A phenylalanine sits midway along the strand that this binder was modelled to pair with, offering both its backbone and its aromatic ring. The target was a winged helix-turn-helix domain-containing protein from Klebsiella oxytoca, and the binder a 63-residue minibinder. All structures and outcomes here were predicted by computer from a model of the interface, and none was measured.

Target sequence: MDAYNSNKDAEIYGYCIGENIEFRVCPPVLVNICTGRSIRLRPTMARLLGYFLQHARDKLISDSRIVSDVFEQYGLKCSQQRLWQAVRALKEVLSKCGFKREFIMRIRNSGFTLSDERVVTLFLRDPFDNQEG

Starting binder: VRYLELEARDPDGGSATITLDLDTKRARINAADVANAYILLRVFVRLLEAHDLDVELDIDVDR

Backbone model:
């Protein structure tokens, strides 16, 4: 066994949001744990959700940081209108998957904050040699 | 040894793990609280279904 490969054994598999919602990061899928309803997320929406979840304990997630880290770093231009539309679309997808509580909240003229909704991080270690037989 | 491990980590300090030994098809769960254990088990079942794992699970839970 190669010792330096063990550093890659545990990766973020996804997150549980509130009571019933699971967000998997690869492939990016939003799943209702109770019903099994699943919704595949487009890459930018998945990055946006992941960014919010990584910064869930921050008091403020500024507009400029989101634009830089979720959009511009990936070669996308992002107006304030595009940012608003992206967040609204994300809220709609969460609702379609069964998450009915306020989660992402606007801070006027500044950015966003998350509610105190429970967020559980899921880590998965997949065997290095995961071949059947 | 080949195993699959899923860990749930609560930002308030709670945690739980499930480890599945792919050779014996036995899973073990270690959880600090029931809520995280429940979440982890539900995710684990979905993971097994997603990977089309038709295995017999022997889950030993000591509360």
């Amino acid at each position: 066994m190669d010792a330096y490969n063990s550093n890659k054994d545990a990766e973020i598999y996804g997150y549980c949001i509130g009571e019933n919602i699971e967000f998997r990061v690869c492939p990016p899928v939003l799943v209702n744990i109770c019903t099994g309803r699943s919704i595949r997320l487009r890459p930018t929406m998945a990055r946006l959700l992941g960014y919010f979840l990584q910064h869930a304990r921050d008091k403020l997630i500024s507009d400029s940081r989101i634009v830089s880290d979720v959009f511009e770093q990936y070669g996308l231009k992002c107006s304030q209108q595009r940012l608003w539309q992206a967040v609204r679309a994300l809220k709609e997808v969460l609702s379609k998957c069964g998450f009915k509580r306020e989660f992402i909240m606007r801070i006027r003229n500044s950015g966003f904050t998350l509610s105190d909704e429970r967020v559980v991080t899921l880590f998965l270690r997949d065997p290095f040699d995961n071949q059947e037989g | 040894v080949r195993y699959l491990e899923l860990e749930a980590r609560d930002p308030d300090g709670g945690s739980a793990t499930i480890t599945l030994d792919l050779d014996t098809k036995r899973a073990r769960i270690n959880a600090a609280d029931v809520a995280n254990a429940y979440i982890l088990l539900r995710v684990f079942v979905r993971l097994l279904e997603a990977h089309d794992l038709d295995v017999e699970l022997d889950i030993d839970v000591d509360r």

That phenylalanine was Phe123. The binder's first strand made backbone hydrogen bonds to it and to the target's Thr121 and Arg125, while the binder's first helix lay across the target's Tyr13, Cys16 and Ile33. Each round tested one binder mutation against the running best.

Round 1 tried Arg2→Lys, at a loop residue that only grazed the target's Pro127. Predicted binding was essentially unchanged, and the starting design stayed. Lysine brushed the target's Gln131 instead, suggesting that one long, positive side chain served as well as another at this fringe.

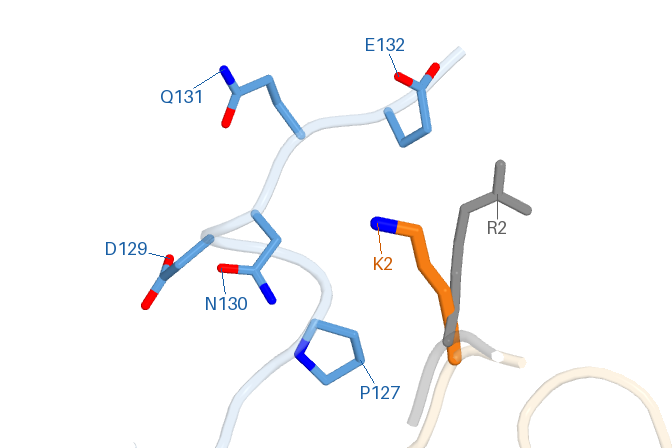
Arg2→Lys near the target's Pro127 and Gln131, with the old side chain in gray, the new one in orange and target residues in blue. Throughout, dashed lines are the polar contacts of just the one model drawn; only those that persist from model to model count as bonds in the text.

Round 2 made Arg46→Val in the helix, where arginine lightly touched the target's Arg24, Ile33 and Gly36. The mutation was predicted to weaken binding. Valine kept only a faint contact with Arg24, so arginine's reach or charge may have mattered more than its light contacts implied.

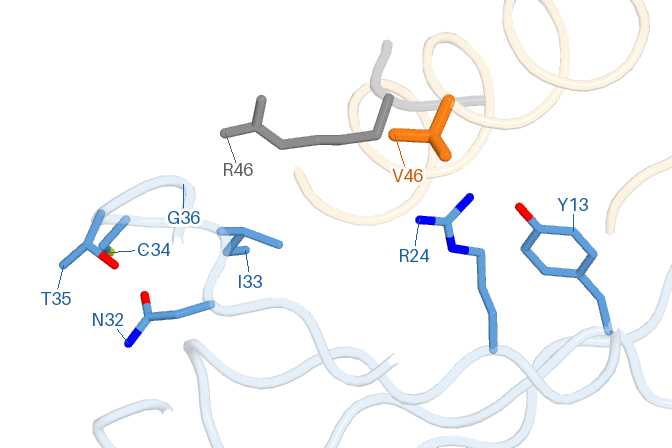
Arg46→Val with the target's Arg24, Ile33 and Gly36.

In round 3, Leu53→Glu altered a loop residue with no stable target contact. It came out behind in the prediction. Glutamate made no lasting contact either, although the binder's Arg42 gained hydrogen bonds to the target's Glu19 backbone and Asn20, and the binder's Arg46 settled against the target's Ile33. These gains left the setback unexplained.

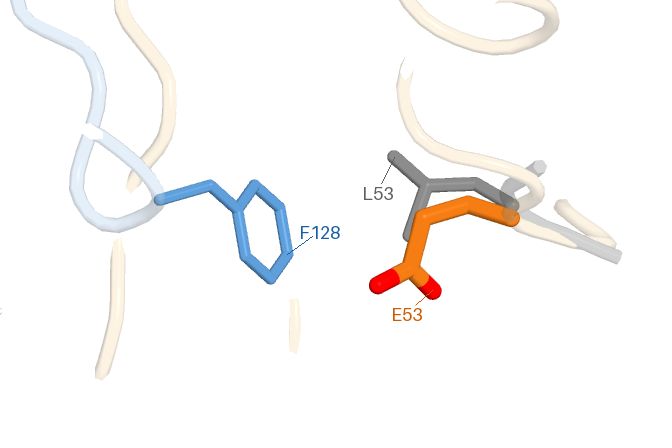
Leu53→Glu near the target's Phe128, with the old binder laid onto the new pose.

Round 4 introduced Ile39→Trp, replacing a helix residue that rested on the target's Cys16. Predicted binding was far weaker, and the variant could not be placed on the target with confidence. The large, rigid indole probably did not fit where the compact isoleucine had.

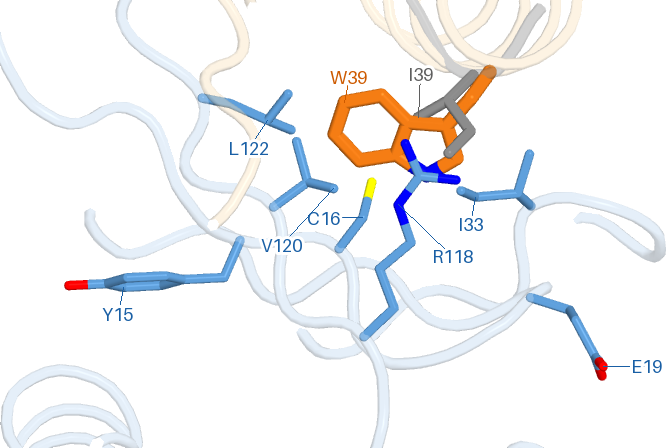
Ile39→Trp among the target's Cys16, Glu19 and Leu122, with the variant laid onto the earlier design's pose.

Leu6→Tyr, in round 5, changed a strand residue that lay against the target's Leu124. This variant fell far behind in the prediction and had no reliable bound position. A stiff ring ending in a hydroxyl may have been hard to accommodate in that nonpolar contact.

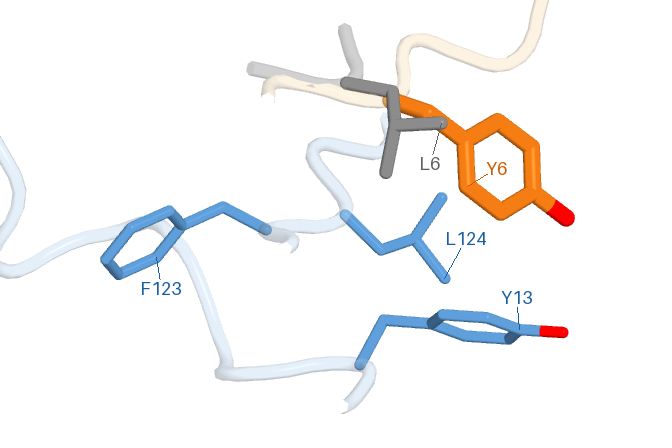
Leu6→Tyr beside the target's Tyr13, Phe123 and Leu124.

Round 6 tested Val43→Tyr, where the helix met the target's Tyr13. The variant was predicted to bind more weakly, and its placement was uncertain. With no dependable contacts to inspect, crowding between helix and target was only a plausible explanation.

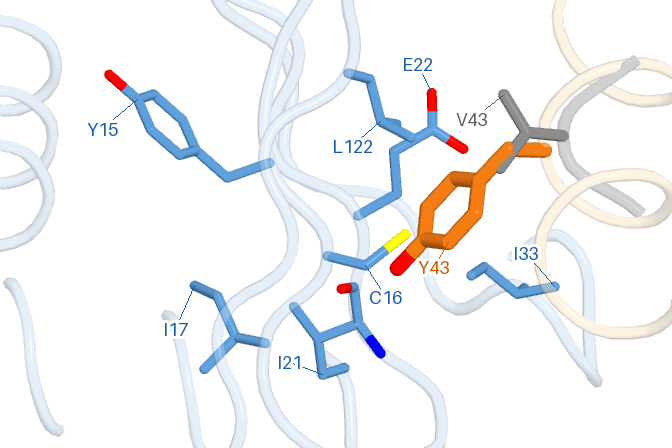
Val43→Tyr near the target's Cys16, Glu22 and Leu122, with the variant laid onto the earlier design's pose.

Round 7 shortened a strand side chain with Glu7→Asp, at the residue whose backbone was hydrogen-bonded to that of the target's Phe123. The prediction put it behind. Aspartate kept the bond and also leaned on Phe123, so the contacts offered no explanation. Aspartate is generally less suited to strands than glutamate, which may have contributed.

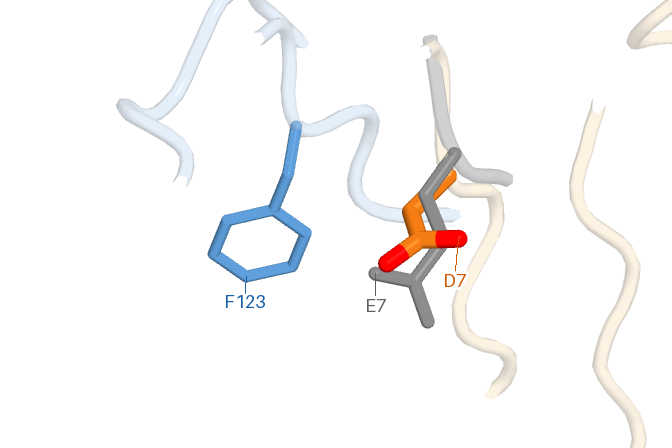
Glu7→Asp opposite the target's Phe123.

In round 8, Arg42→Thr replaced a helix residue that lay across the target's Ile33 and Cys34. Binding was predicted to weaken. Threonine still touched Ile33 but no longer reached Cys34. Arginine's long hydrocarbon stem can act as a packing surface, and the shorter residue probably covered less of this patch.

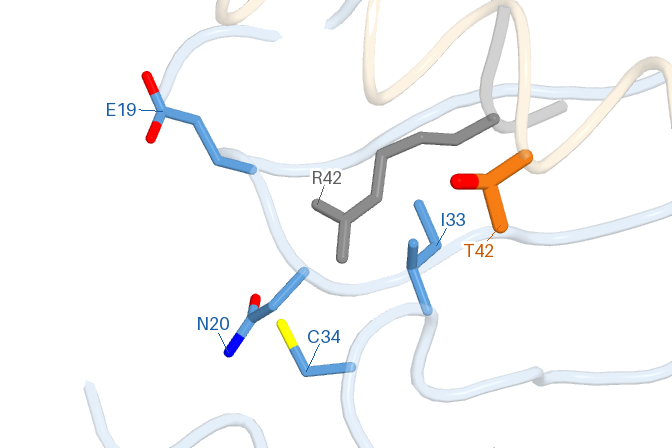
Arg42→Thr with the target's Ile33 and Cys34.

Round 9 brought Tyr3→Gln, at a strand residue that rested on the target's Arg125 and hydrogen-bonded to it. The two designs were about level in the prediction, so tyrosine stayed. Glutamine only skimmed the target's Arg125 and Pro127, while the binder's Arg46 gained packing against the target's Ile33. The tyrosine's contacts were apparently dispensable, or their loss was offset.

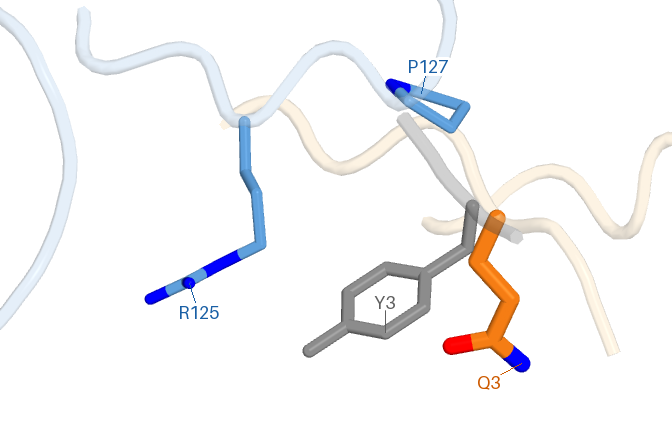
Tyr3→Gln beside the target's Arg125 and Pro127.

Round 10 tried His51→Arg, at a helix position with no persistent target contact. It was predicted to strengthen binding and became the running best. Arginine formed a salt bridge with the target's Asp126. Longer than histidine and reliably positive, it probably helped by reaching an acid that histidine had not engaged.

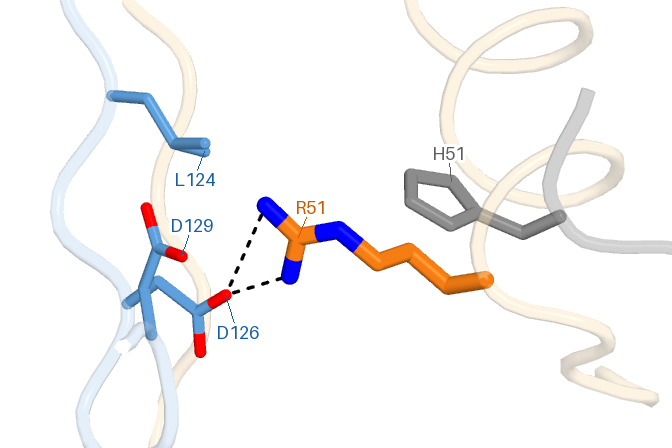
His51→Arg with the target's Leu124, Asp126 and Asp129.

Round 11 followed with Arg51→Phe, replacing the partner of the target's Asp126. The variant came out far behind in the prediction, and arginine stayed. Phenylalanine found no stable contact, and the binder's Leu22 lost its packing against the target's Phe128. An uncharged ring cannot form a salt bridge, which supported the idea that this position benefited from a positive charge.

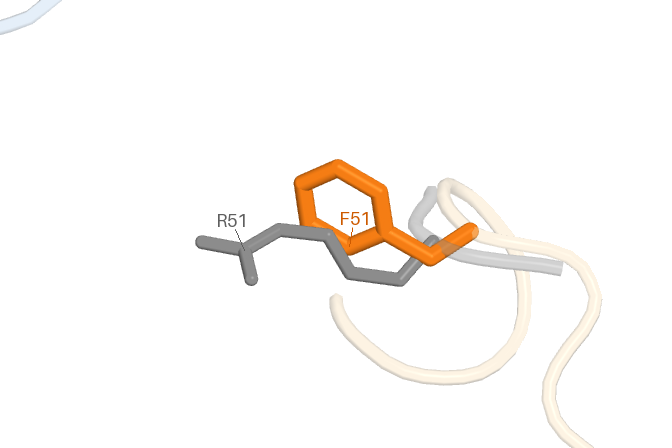
Arg51→Phe, with the old binder laid onto the new pose and no target residue close enough to be drawn.

In round 12, Ala35→Ile enlarged a helix residue that had no regular contact with the target. This design was predicted to bind more tightly and took over as the running best, carrying Arg51 with it. Isoleucine nestled against the target's Glu19 and Arg118. Both have nonpolar stems beneath their charged tips, and isoleucine likely covered surface that alanine could not reach.

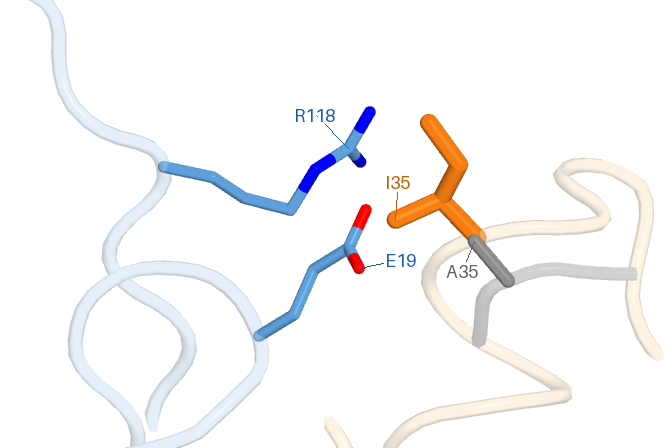
Ala35→Ile with the target's Glu19 and Arg118.

Round 13 made Leu22→Arg in a loop that rested on the target's Pro127 and Phe128. The prediction hardly moved, and leucine was retained. Arginine stayed against Phe128, gave up Pro127 and formed a salt bridge with the target's Asp126. The exchange may have been even, particularly as the binder's Arg51 already paired with that acid in the running best.

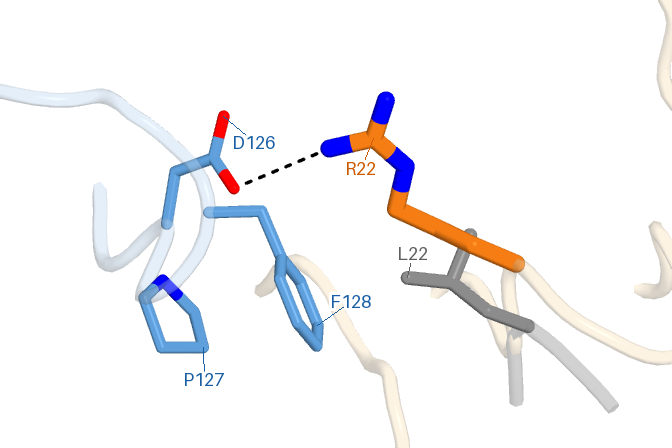
Leu22→Arg beside the target's Asp126, Pro127 and Phe128.

Asp33→Leu, in round 14, changed a binder loop residue that formed a salt bridge with the target's Arg118. Predicted binding stayed about the same, and the mutation was not kept. Leucine made no lasting contact, the binder's Ile39 lost the target's Glu19, and the binder's Arg46 lost the target's Ile33. The bridge may have counted for little because the binder's Asp10 and Asn36 also engaged Arg118.

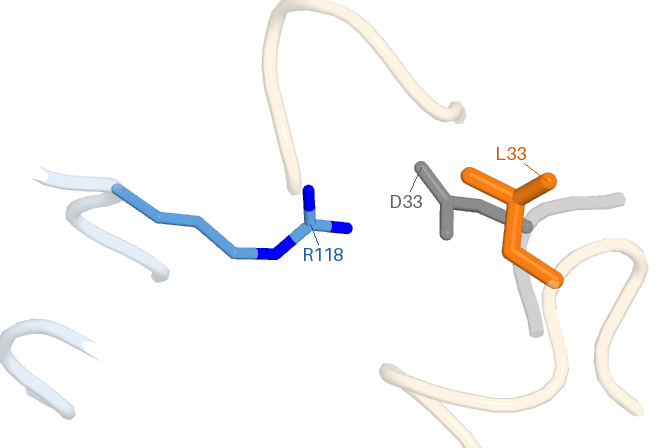
Asp33→Leu near the target's Arg118.

Round 15 tested Val43→His, with valine now lying against the target's Glu22 and Leu122. It came out behind in the prediction. Histidine touched the target's Cys16, Glu22, Ile33 and Leu122 and hydrogen-bonded to Glu22. Contact with the target's Glu19 passed from the binder's Ile39 to its Tyr38. As with tyrosine here, a bulkier, more polar ring may have disturbed the seating of the helix, despite the added contacts.

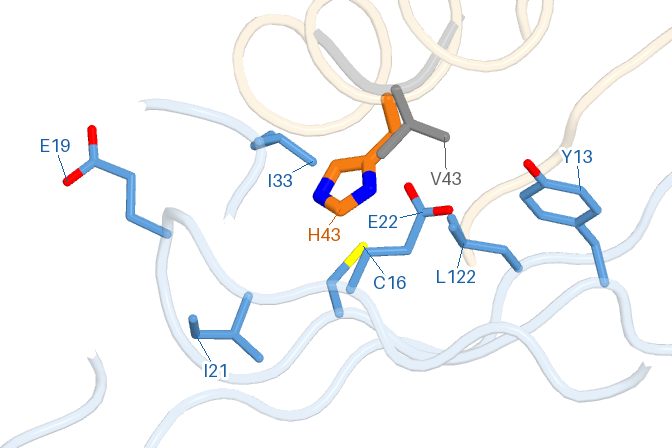
Val43→His among the target's Cys16, Glu22, Ile33 and Leu122.

Round 16 introduced Leu4→Tyr on the binder's strand, where leucine sat against the target's Leu124 and Asp126. The mutation was predicted to weaken binding. Tyrosine hydrogen-bonded to Asp126 and lay along the target's Asp126, Pro127 and Phe128, but left Leu124. The nonpolar contact between the leucines was probably worth more than these replacements.

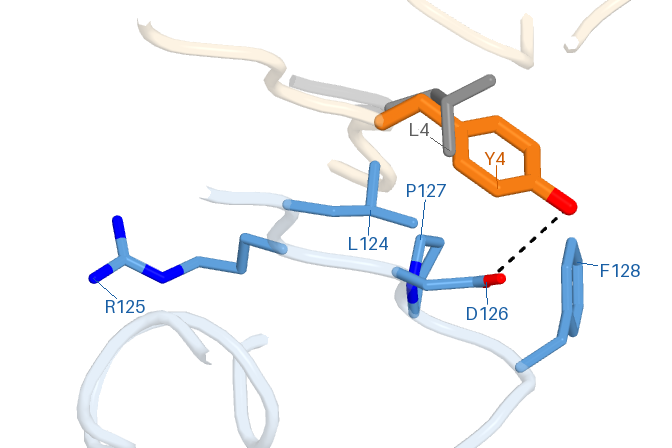
Leu4→Tyr with the target's Leu124, Asp126, Pro127 and Phe128.

In round 17, Glu5→Thr changed a residue that held the target's Arg125 through both backbone hydrogen bonding and a salt bridge. The prediction showed no real difference, and glutamate remained. Threonine kept the backbone pairing without the bridge. That pairing may have been the important part, or threonine's preference for strands may have compensated.

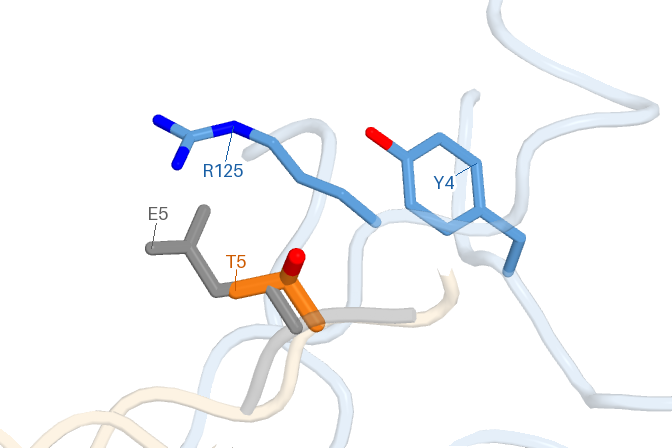
Glu5→Thr near the target's Tyr4 and Arg125.

Round 18 tried Arg46→Trp, with arginine by then resting on the target's Ile33. The variant was predicted to bind far more weakly. Tryptophan lay against the target's Arg24, Val31 and Gly36 instead, and the binder's Ile39 lost contact with the target's Glu19. Since both small valine and large tryptophan had fallen behind, arginine's flexibility or charge seemed more important than size alone.

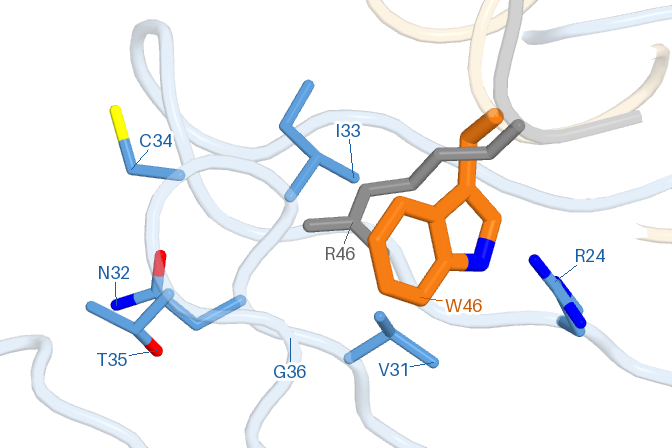
Arg46→Trp with the target's Arg24, Val31, Ile33 and Gly36.

Round 19 made Leu6→Met, at the strand residue lying against the target's Leu124. It came out ahead in the prediction and became the running best. Methionine kept Leu124 and also reached the target's Tyr13, although the binder's Leu22 and Arg46 lost their packing against the target's Phe128 and Ile33, respectively. A slender, flexible side chain could probably adapt to a space that had not suited tyrosine's ring.

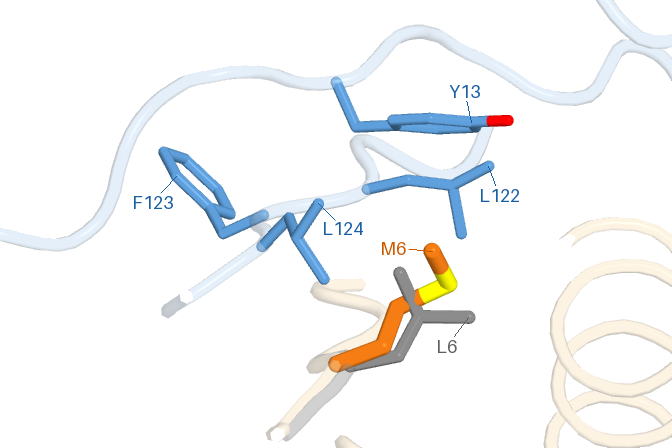
Leu6→Met with the target's Tyr13, Leu122 and Leu124.

The best design overall combined His51→Arg, Ala35→Ile and Leu6→Met. It came out far ahead of the start in the prediction, with a confidently modelled interface.

Final binder: VRYLEMEARDPDGGSATITLDLDTKRARINAADVINAYILLRVFVRLLEARDLDVELDIDVDR

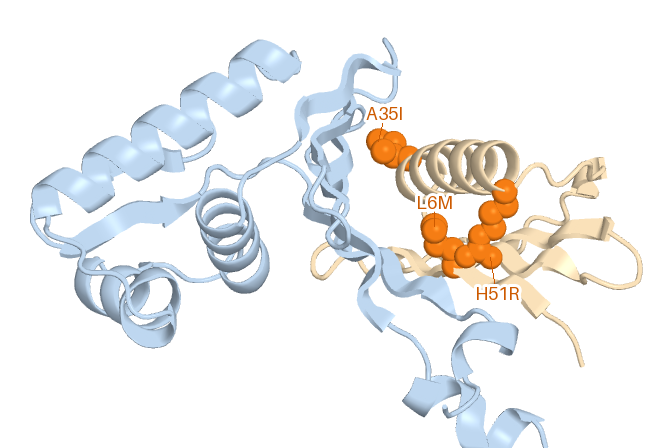
The whole final complex, with the target in pale blue, the binder in pale orange and the side chains that differ from the start as orange spheres.

For this target, the predictions favored a binder strand paired through the backbones of its residues 5, 7 and 9 with the target's Arg125, Phe123 and Thr121. Along that strand, they preferred leucine at 4 and flexible methionine at 6, both against the target's Leu124, and glutamate over aspartate at 7. In the final model, the binder's following loop also met the target's Arg118 and Arg57 through Asp10 and Asp12, though neither aspartate was tested.

On the binder's helix, the predictions favored aliphatic side chains: isoleucine at 35 against the target's Glu19 and Arg118, isoleucine at 39 against its Cys16, and valine at 43 against its Glu22 and Leu122. They favored long, positive arginines at 42, over the target's Ile33, at 46, which ended in a salt bridge with the target's Glu22 despite the like-charged Arg24 nearby, and at 51, paired with the target's Asp126.

Binder positions 2, 3, 5, 22 and 33 tolerated the replacements tried. The predictions argued against shortening the binder's Arg42 or Arg46, against glutamate at 53, and above all against aromatic rings at 4, 6, 39, 43, 46 and 51, even where a ring added contacts.